User: The target is 1-acyl-sn-glycerol-3-phosphate acyltransferase from Ichthyobacterium seriolicida: MNMKKCIGAIGLFLLGWKVDFKNIKNANGIIIGAPHTSNWDMPIGLFFIWRTGIKTKFLIKEYYTKSFFGFLFKWLGAIGVKRGEGIDNSSLIEDINTYLNSKKNAVIAIAPEGTRKRVEKWKTGFYRIAKKANKPVCLGYADYKKKIIGIGPIIKLTDSVEHDMTLIEEFYRDITPKNPDNFNPKIF

The starting nanobody is: EVQLLESGGGLVQPGGSLRLSCAASGRISDALVMAWFRQAPGKERELVSEIRRDGRTNYADSVKGRFTISRDNSKNTLYLQMNSLKPEDTAVYYCNAYYLEDDILLPYWGQGTLVTVSS

Predicted complex (target, then binder):
Amino acid sequence: MNMKKCIGAIGLFLLGWKVDFKNIKNANGIIIGAPHTSNWDMPIGLFFIWRTGIKTKFLIKEYYTKSFFGFLFKWLGAIGVKRGEGIDNSSLIEDINTYLNSKKNAVIAIAPEGTRKRVEKWKTGFYRIAKKANKPVCLGYADYKKKIIGIGPIIKLTDSVEHDMTLIEEFYRDITPKNPDNFNPKIF
Amino acid sequence: EVQLLESGGGLVQPGGSLRLSCAASGRISDALVMAWFRQAPGKERELVSEIRRDGRTNYADSVKGRFTISRDNSKNTLYLQMNSLKPEDTAVYYCNAYYLEDDILLPYWGQGTLVTVSS
Repeated sequence: MNMKKCIGAIGLFLLGWKVDFKNIKNANGIIIGAPHTSNWDMPIGLFFIWRTGIKTKFLIKEYYTKSFFGFLFKWLGAIGVKRGEGIDNSSLIEDINTYLNSKKNAVIAIAPEGTRKRVEKWKTGFYRIAKKANKPVCLGYADYKKKIIGIGPIIKLTDSVEHDMTLIEEFYRDITPKNPDNFNPKIF
Repeated sequence: EVQLLESGGGLVQPGGSLRLSCAASGRISDALVMAWFRQAPGKERELVSEIRRDGRTNYADSVKGRFTISRDNSKNTLYLQMNSLKPEDTAVYYCNAYYLEDDILLPYWGQGTLVTVSS
């Protein structure tokens, strides 16, 4: 019996969220989660992952995985990422690539905004990781007006970064975040 | 479900101009992005230009300043005005539109129209 699935289902129900199951079985590669404007985005996203059974890990600052409660974050599926200028994450990126190719439906979740506050542009790490692994980008969303969480389009990346980011930007333009003033619809 | 029909291709001398048209069977104002792609012999298909629902445009560096994408929602038609054509612009040009239906991005492609720039 999968207790995470039960907890996820109860959590989403109590918070009033419905799951969009349309693309769940096809999810693989990188799931981005946007807009990210609220502390509630993380528990709702976690309940979604548990409810749907997507085999997902997610990236957080290494500080959290090495903290006093680091074992809890790792149990939840966190992978620590070193942050800072000049920091080499090449071995982590190779481990991510190996993980993404280890299972048909392996998924890594990334918040491309990097923060719940308004940003001028998204961080591009998710794009480079997906491109190197030759994996798609799944557009995870939580629409606070409709109270629906799901995976929207699954984007096979092209040779044009601008085109791929345009498609991503156009999808998220109509998604309602919890704090709209903290989301910049222009992502690049 | 959406059909795209390109027209306006042909043979033109270097420095000449052509205007490509793409007639759509579906409402183009509903498309998230419409675009022109081209594929030269032996090469992969590449983005030439794209236009969003709000009218913002993007151009490949190789055509910027020479090509202009536009659309006319009342005629349900996408256009590509190509000026100062070069032999390197020789390719099959494809009309492309992306629609979002039930959280799935659905690309539609035309059959292509050949543009040859040759003296």

Where is the site?

Expert: It centres on the target's acidic helix from E162 to R173 and the neighbouring strand around P153 and I155. All structures and binding changes here are computed by a model, not measured. Numbering runs sequentially along each chain, with no antibody scheme.

User: The first round tries R52Y in the binder's CDR2. The arginine hydrogen-bonds to target T166 and forms salt bridges with E169 and E170. What happens?

Expert: The predicted effect is strongly negative against the parent sequence, meaning the best design so far. No reliable pose emerges; a rigid ring may fit poorly against the helix.

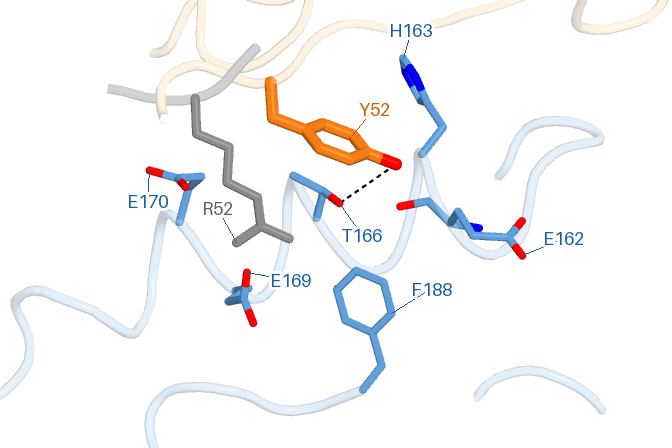
R52Y is shown near target T166, E169 and E170, with the old side chain gray, the new orange and target residues blue. Dashes in these pictures mark polar contacts in a single prediction; the text counts only contacts that most of the models share.

User: And R52K, keeping the charge beside those glutamates?

Expert: It comes out behind in the prediction, with no dependable placement. Charge alone apparently cannot replace this arginine.

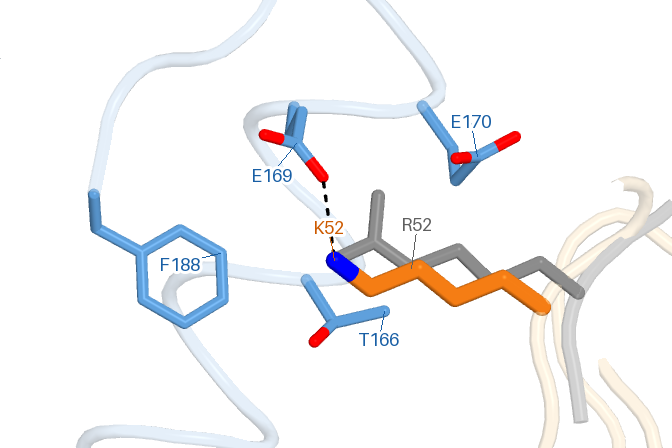
R52K is shown with target T166, E169 and E170.

User: Binder D54 only grazes target R173. What about D54W?

Expert: The predicted effect is very negative. The pose is uncertain, so crowding by tryptophan is only a guess.

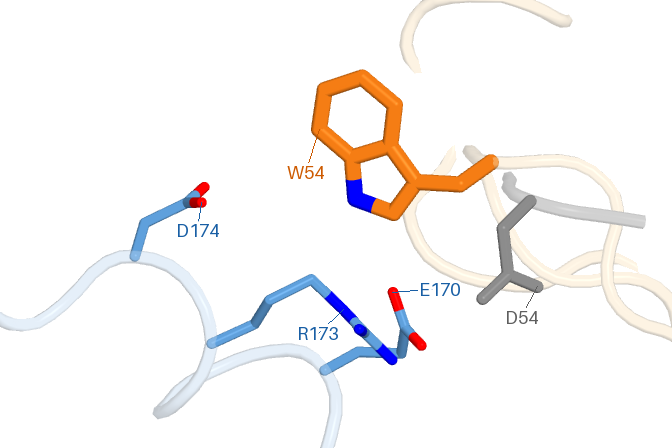
D54W appears beside target E170, R173 and D174.

User: In CDR1, V33 rests against target T166 and L167. How does V33I fare?

Expert: It comes out far behind in the prediction, without a convincing pose. This spot may be sensitive to side-chain shape.

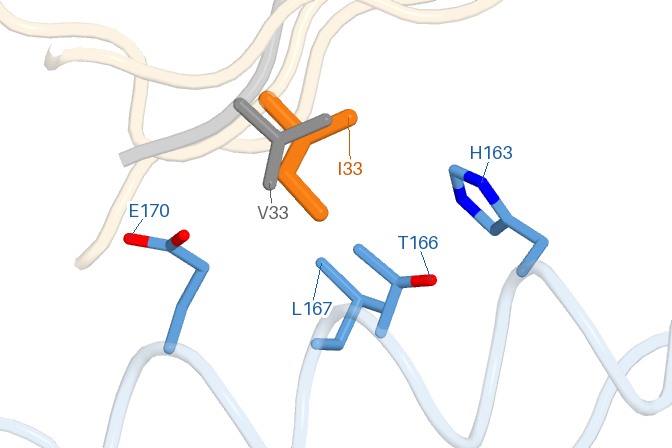
V33I is drawn with target H163, T166 and L167.

User: Next come D103G and L105F together in CDR3. D103 forms a salt bridge with target K22 and a backbone hydrogen bond to N23, but lies near the like-charged D20. Binder L105 touches target L167.

Expert: The predicted effect is positive, and both mutations enter the parent sequence. G103 keeps only the N23 bond, while F105 spreads across target L139, P153, I155, L167 and F171. Filling that hydrophobic patch and relieving repulsion could both help, but neither mutation is tested alone.

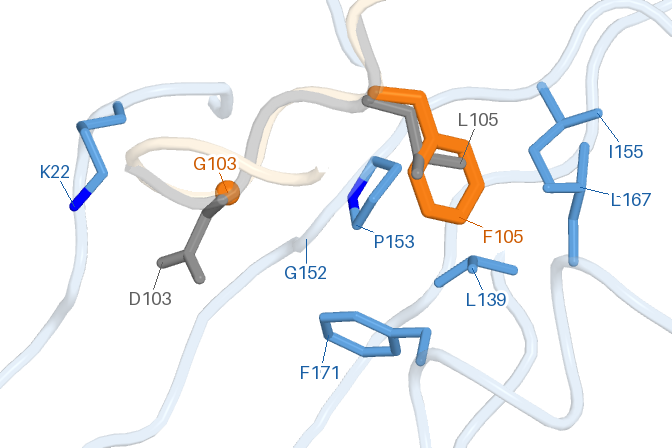
D103G and L105F appear with target K22, L139, P153, I155, L167 and F171.

User: What does F105I do on that patch?

Expert: It comes out well behind in the prediction and cannot be placed reliably. Isoleucine probably lacks the ring's reach.

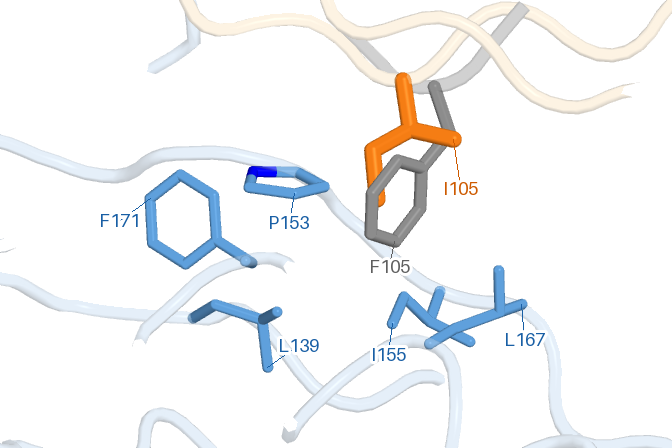
F105I is shown among target L139, P153, I155, L167 and F171.

User: Binder R56 sits near another positive charge, target R173. What about R56I?

Expert: The predicted effect is negative. Isoleucine makes no lasting contact, and binder R52 loses its hydrogen bond to target T166, which may outweigh any relief from repulsion.

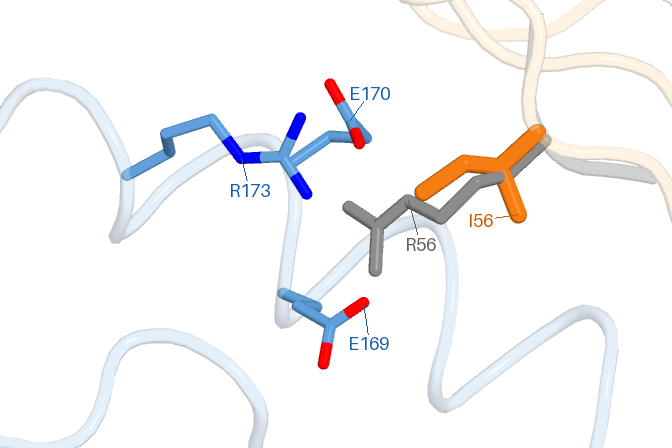
R56I appears near target E169, E170 and R173.

User: The parent's R52 still engages target T166, E169 and E170. How does R52T do?

Expert: It comes out ahead in the prediction and is carried forward. Threonine simply lies against E170. Binder L32 gains contact with E170 too, and binder N58 hydrogen-bonds to T166, although binder D54 now sits near E170's like charge. A small residue may let its neighbours settle against the helix, offsetting the lost salt bridges.

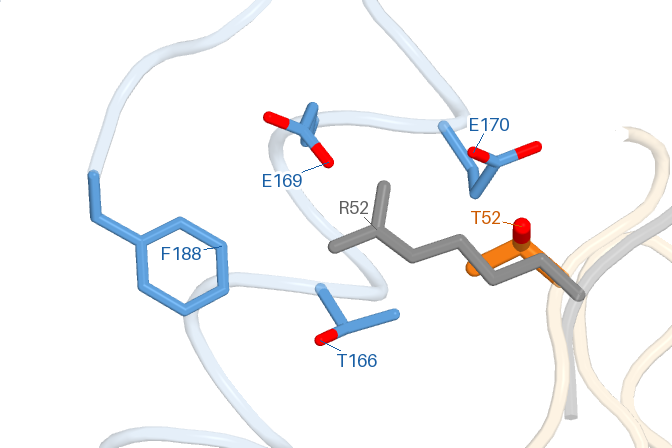
R52T is drawn beside target T166, E169 and E170.

User: Binder R56 now forms a salt bridge with target E169, still near R173. What about R56Y?

Expert: Here the predicted effect is negative. Tyrosine leans on target K186 instead, apparently a poor trade for the charge pair.

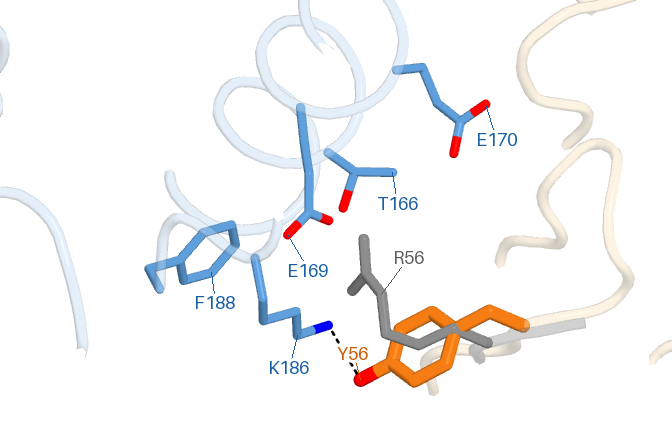
R56Y is shown with target E169, E170 and K186.

User: And T52H with R56M, changing the residues that meet target E170 and E169?

Expert: The pair comes out far behind in the prediction, with no trustworthy pose. A ring at 52 and lost charge at 56 are both plausible causes, and they cannot be separated.

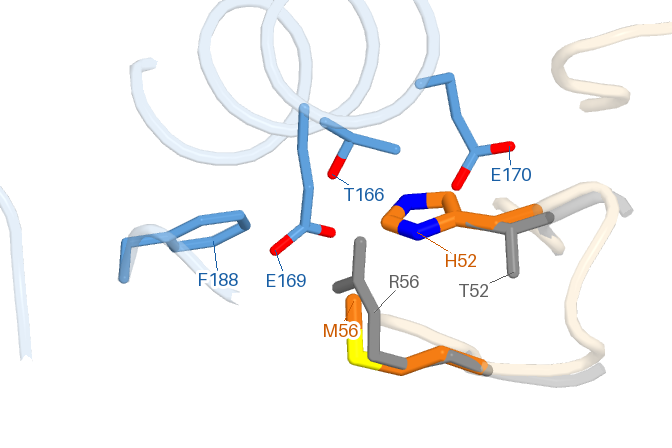
T52H and R56M are laid onto the earlier design's pose near target T166, E169 and E170.

User: Binder R53 forms salt bridges with target E170 and D174, bonds to E170's backbone and lies near R173. What does R53K do?

Expert: Its predicted effect is strongly negative. Lysine holds no stable contact, and binder V33 loses touch with target T166. Arginine's branched tip probably bridges partners that a single amine cannot.

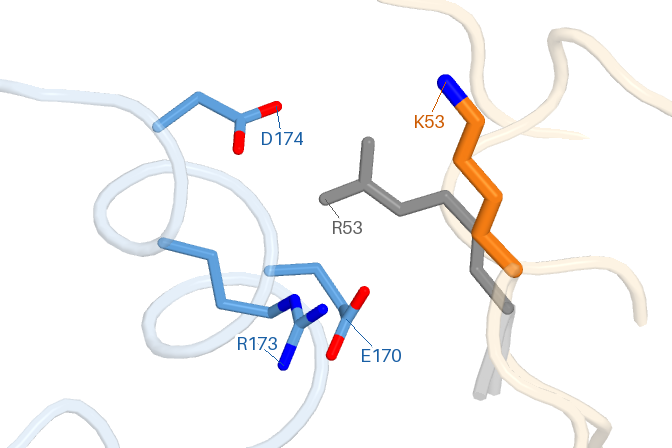
R53K appears with target E170, R173 and D174.

User: How about R56S, at the arginine paired with target E169?

Expert: It comes out behind in the prediction. Serine makes no consistent contact, likely being too short and lacking the charge.

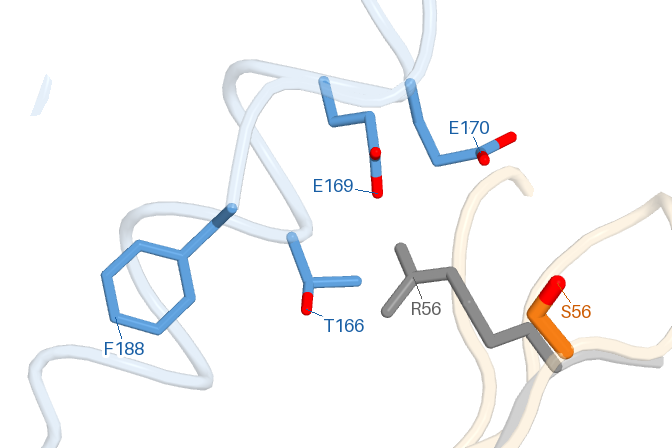
R56S is drawn near target T166, E169 and E170.

User: And R53H, replacing the partner of target E170 and D174?

Expert: The predicted effect is very negative. Histidine only brushes E170, and the pose shifts, gaining contacts at target S160 and H163 while losing some at T166 and F171. A shorter, mostly neutral ring probably cannot sustain the salt bridges.

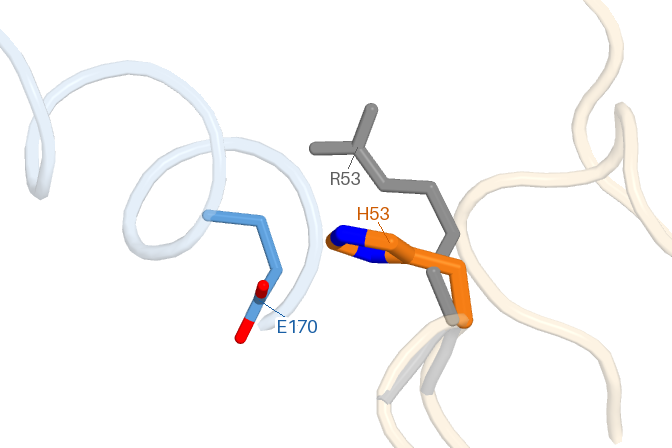
R53H is shown by target E170, with the old binder laid onto the new pose.

User: In CDR1, L32 rests on target E170. What happens with L32W?

Expert: It comes out ahead in the prediction and joins the parent sequence. Tryptophan covers target L167 and F171 as well as E170, plausibly burying more hydrophobic surface. Binder V33 and N96 gain contacts with target H163, and binder F37 with target S160. Repulsion eases between binder E44 and target D159, while binder R53 loses its bond to E170's backbone and its closeness to target R173.

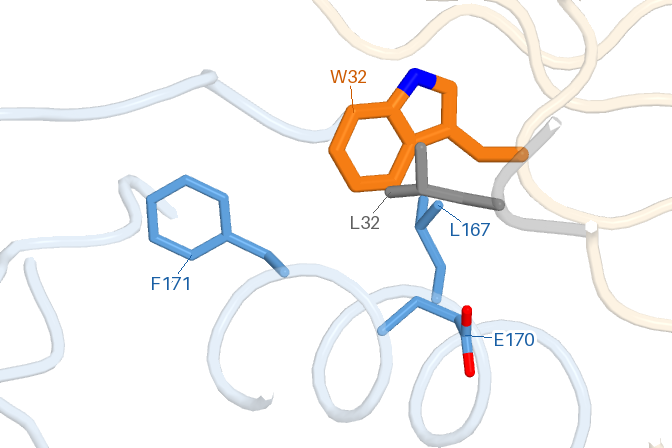
L32W appears with target L167, E170 and F171.

User: Binder E50 hydrogen-bonds to target H163 and T166. What about E50A?

Expert: The predicted effect is sharply negative. Alanine scarcely reaches H163, and binder W32, Y98 and F105 each lose some packing. Those hydrogen bonds seem to position the wider interface.

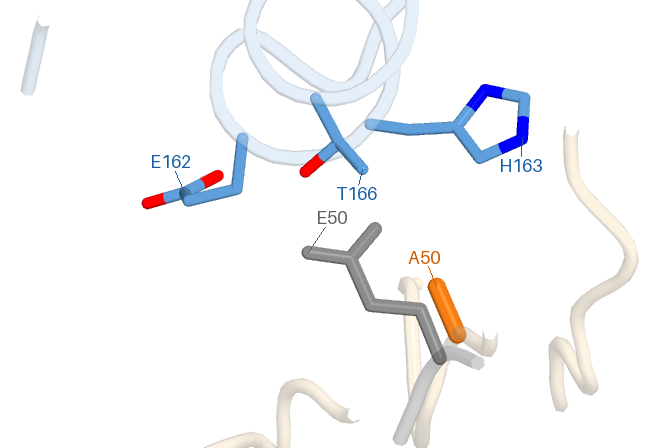
E50A is shown beside target E162, H163 and T166.

User: Binder D54 lies near the like charge of target E170. How does D54S fare?

Expert: It comes out about level in the prediction, so the parent sequence stays. Serine and binder T52 both gain hydrogen bonds to E170. These may merely replace bonds to water.

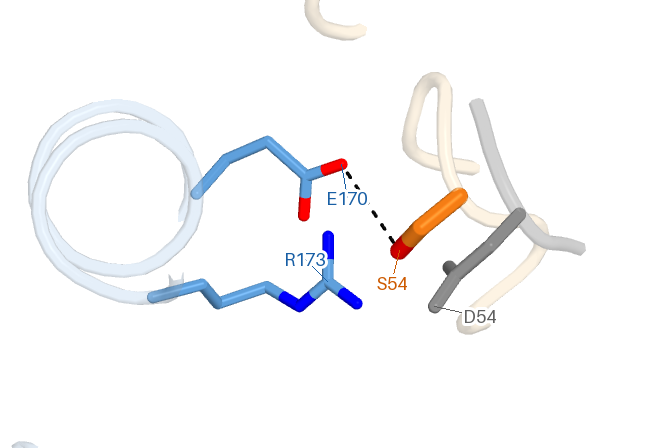
D54S is drawn with target E170 and R173.

User: What about V33L, where valine touches target H163, T166 and L167?

Expert: The predicted effect is roughly neutral, and valine stays. Leucine keeps the same partners; binder E50 gains packing against H163, while binder W32 loses L167. Isoleucine's earlier setback may therefore reflect shape more than size, though the parent differs.

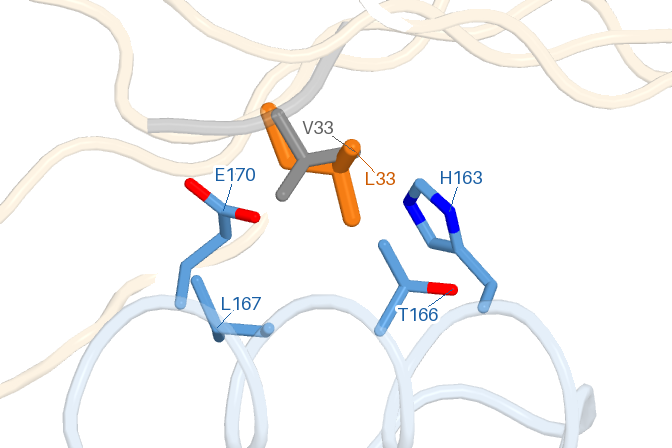
V33L appears among target H163, T166 and L167.

User: And E50Y with R53G? E50 bonds to target H163 and T166, while binder R53 now only skims target E170.

Expert: Together they come out far behind in the prediction, with no reliable pose. Losing E50's bonds would fit the alanine result, but the glycine may contribute.

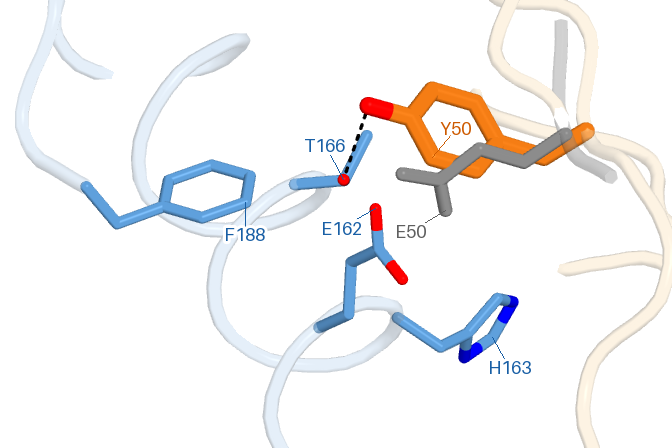
E50Y is shown near target E162, H163 and T166.

User: Which design leads overall?

Expert: The one carrying L32W, R52T, D103G and L105F comes out far ahead of the start in the prediction, with moderate confidence in its interface. Its sequence is: EVQLLESGGGLVQPGGSLRLSCAASGRISDAWVMAWFRQAPGKERELVSEITRDGRTNYADSVKGRFTISRDNSKNTLYLQMNSLKPEDTAVYYCNAYYLEDGIFLPYWGQGTLVTVSS

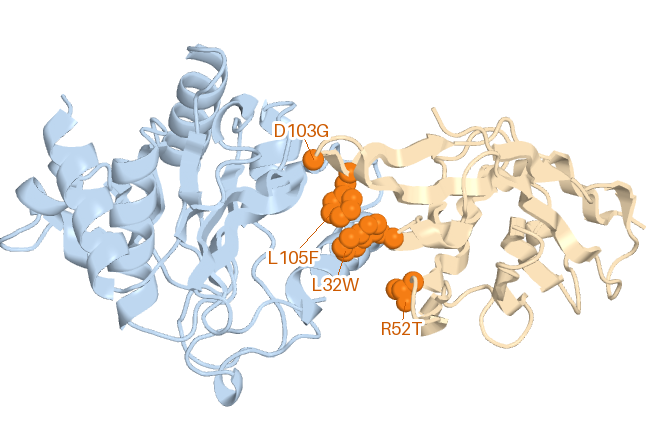
The whole complex shows the target in pale blue, the binder in pale orange and the side chains changed from the start as orange spheres.

User: What does this target want from a binder?

Expert: The predictions favor large aromatics on its hydrophobic patch: binder W32 over target L167 and F171, and binder F105 over target L139, P153, I155 and L167. Binder Y98 adds packing, and the backbones of G103 and F105 bond to the target strand at I154, though neither Y98 nor G103 is tested alone.

Along the helix, they favor glutamate at binder position 50 for target H163 and T166, valine or leucine at 33, a small threonine at 52, and arginine at 56 near the target's glutamates. Arginine is also favored at 53, although its contacts fade after L32W, and 54 accepts aspartate or serine.

They disfavor isoleucine at binder positions 33 and 105, tyrosine at 52, tryptophan at 54, lysine for arginine at 52 or 53, and removing E50's hydrogen bonds.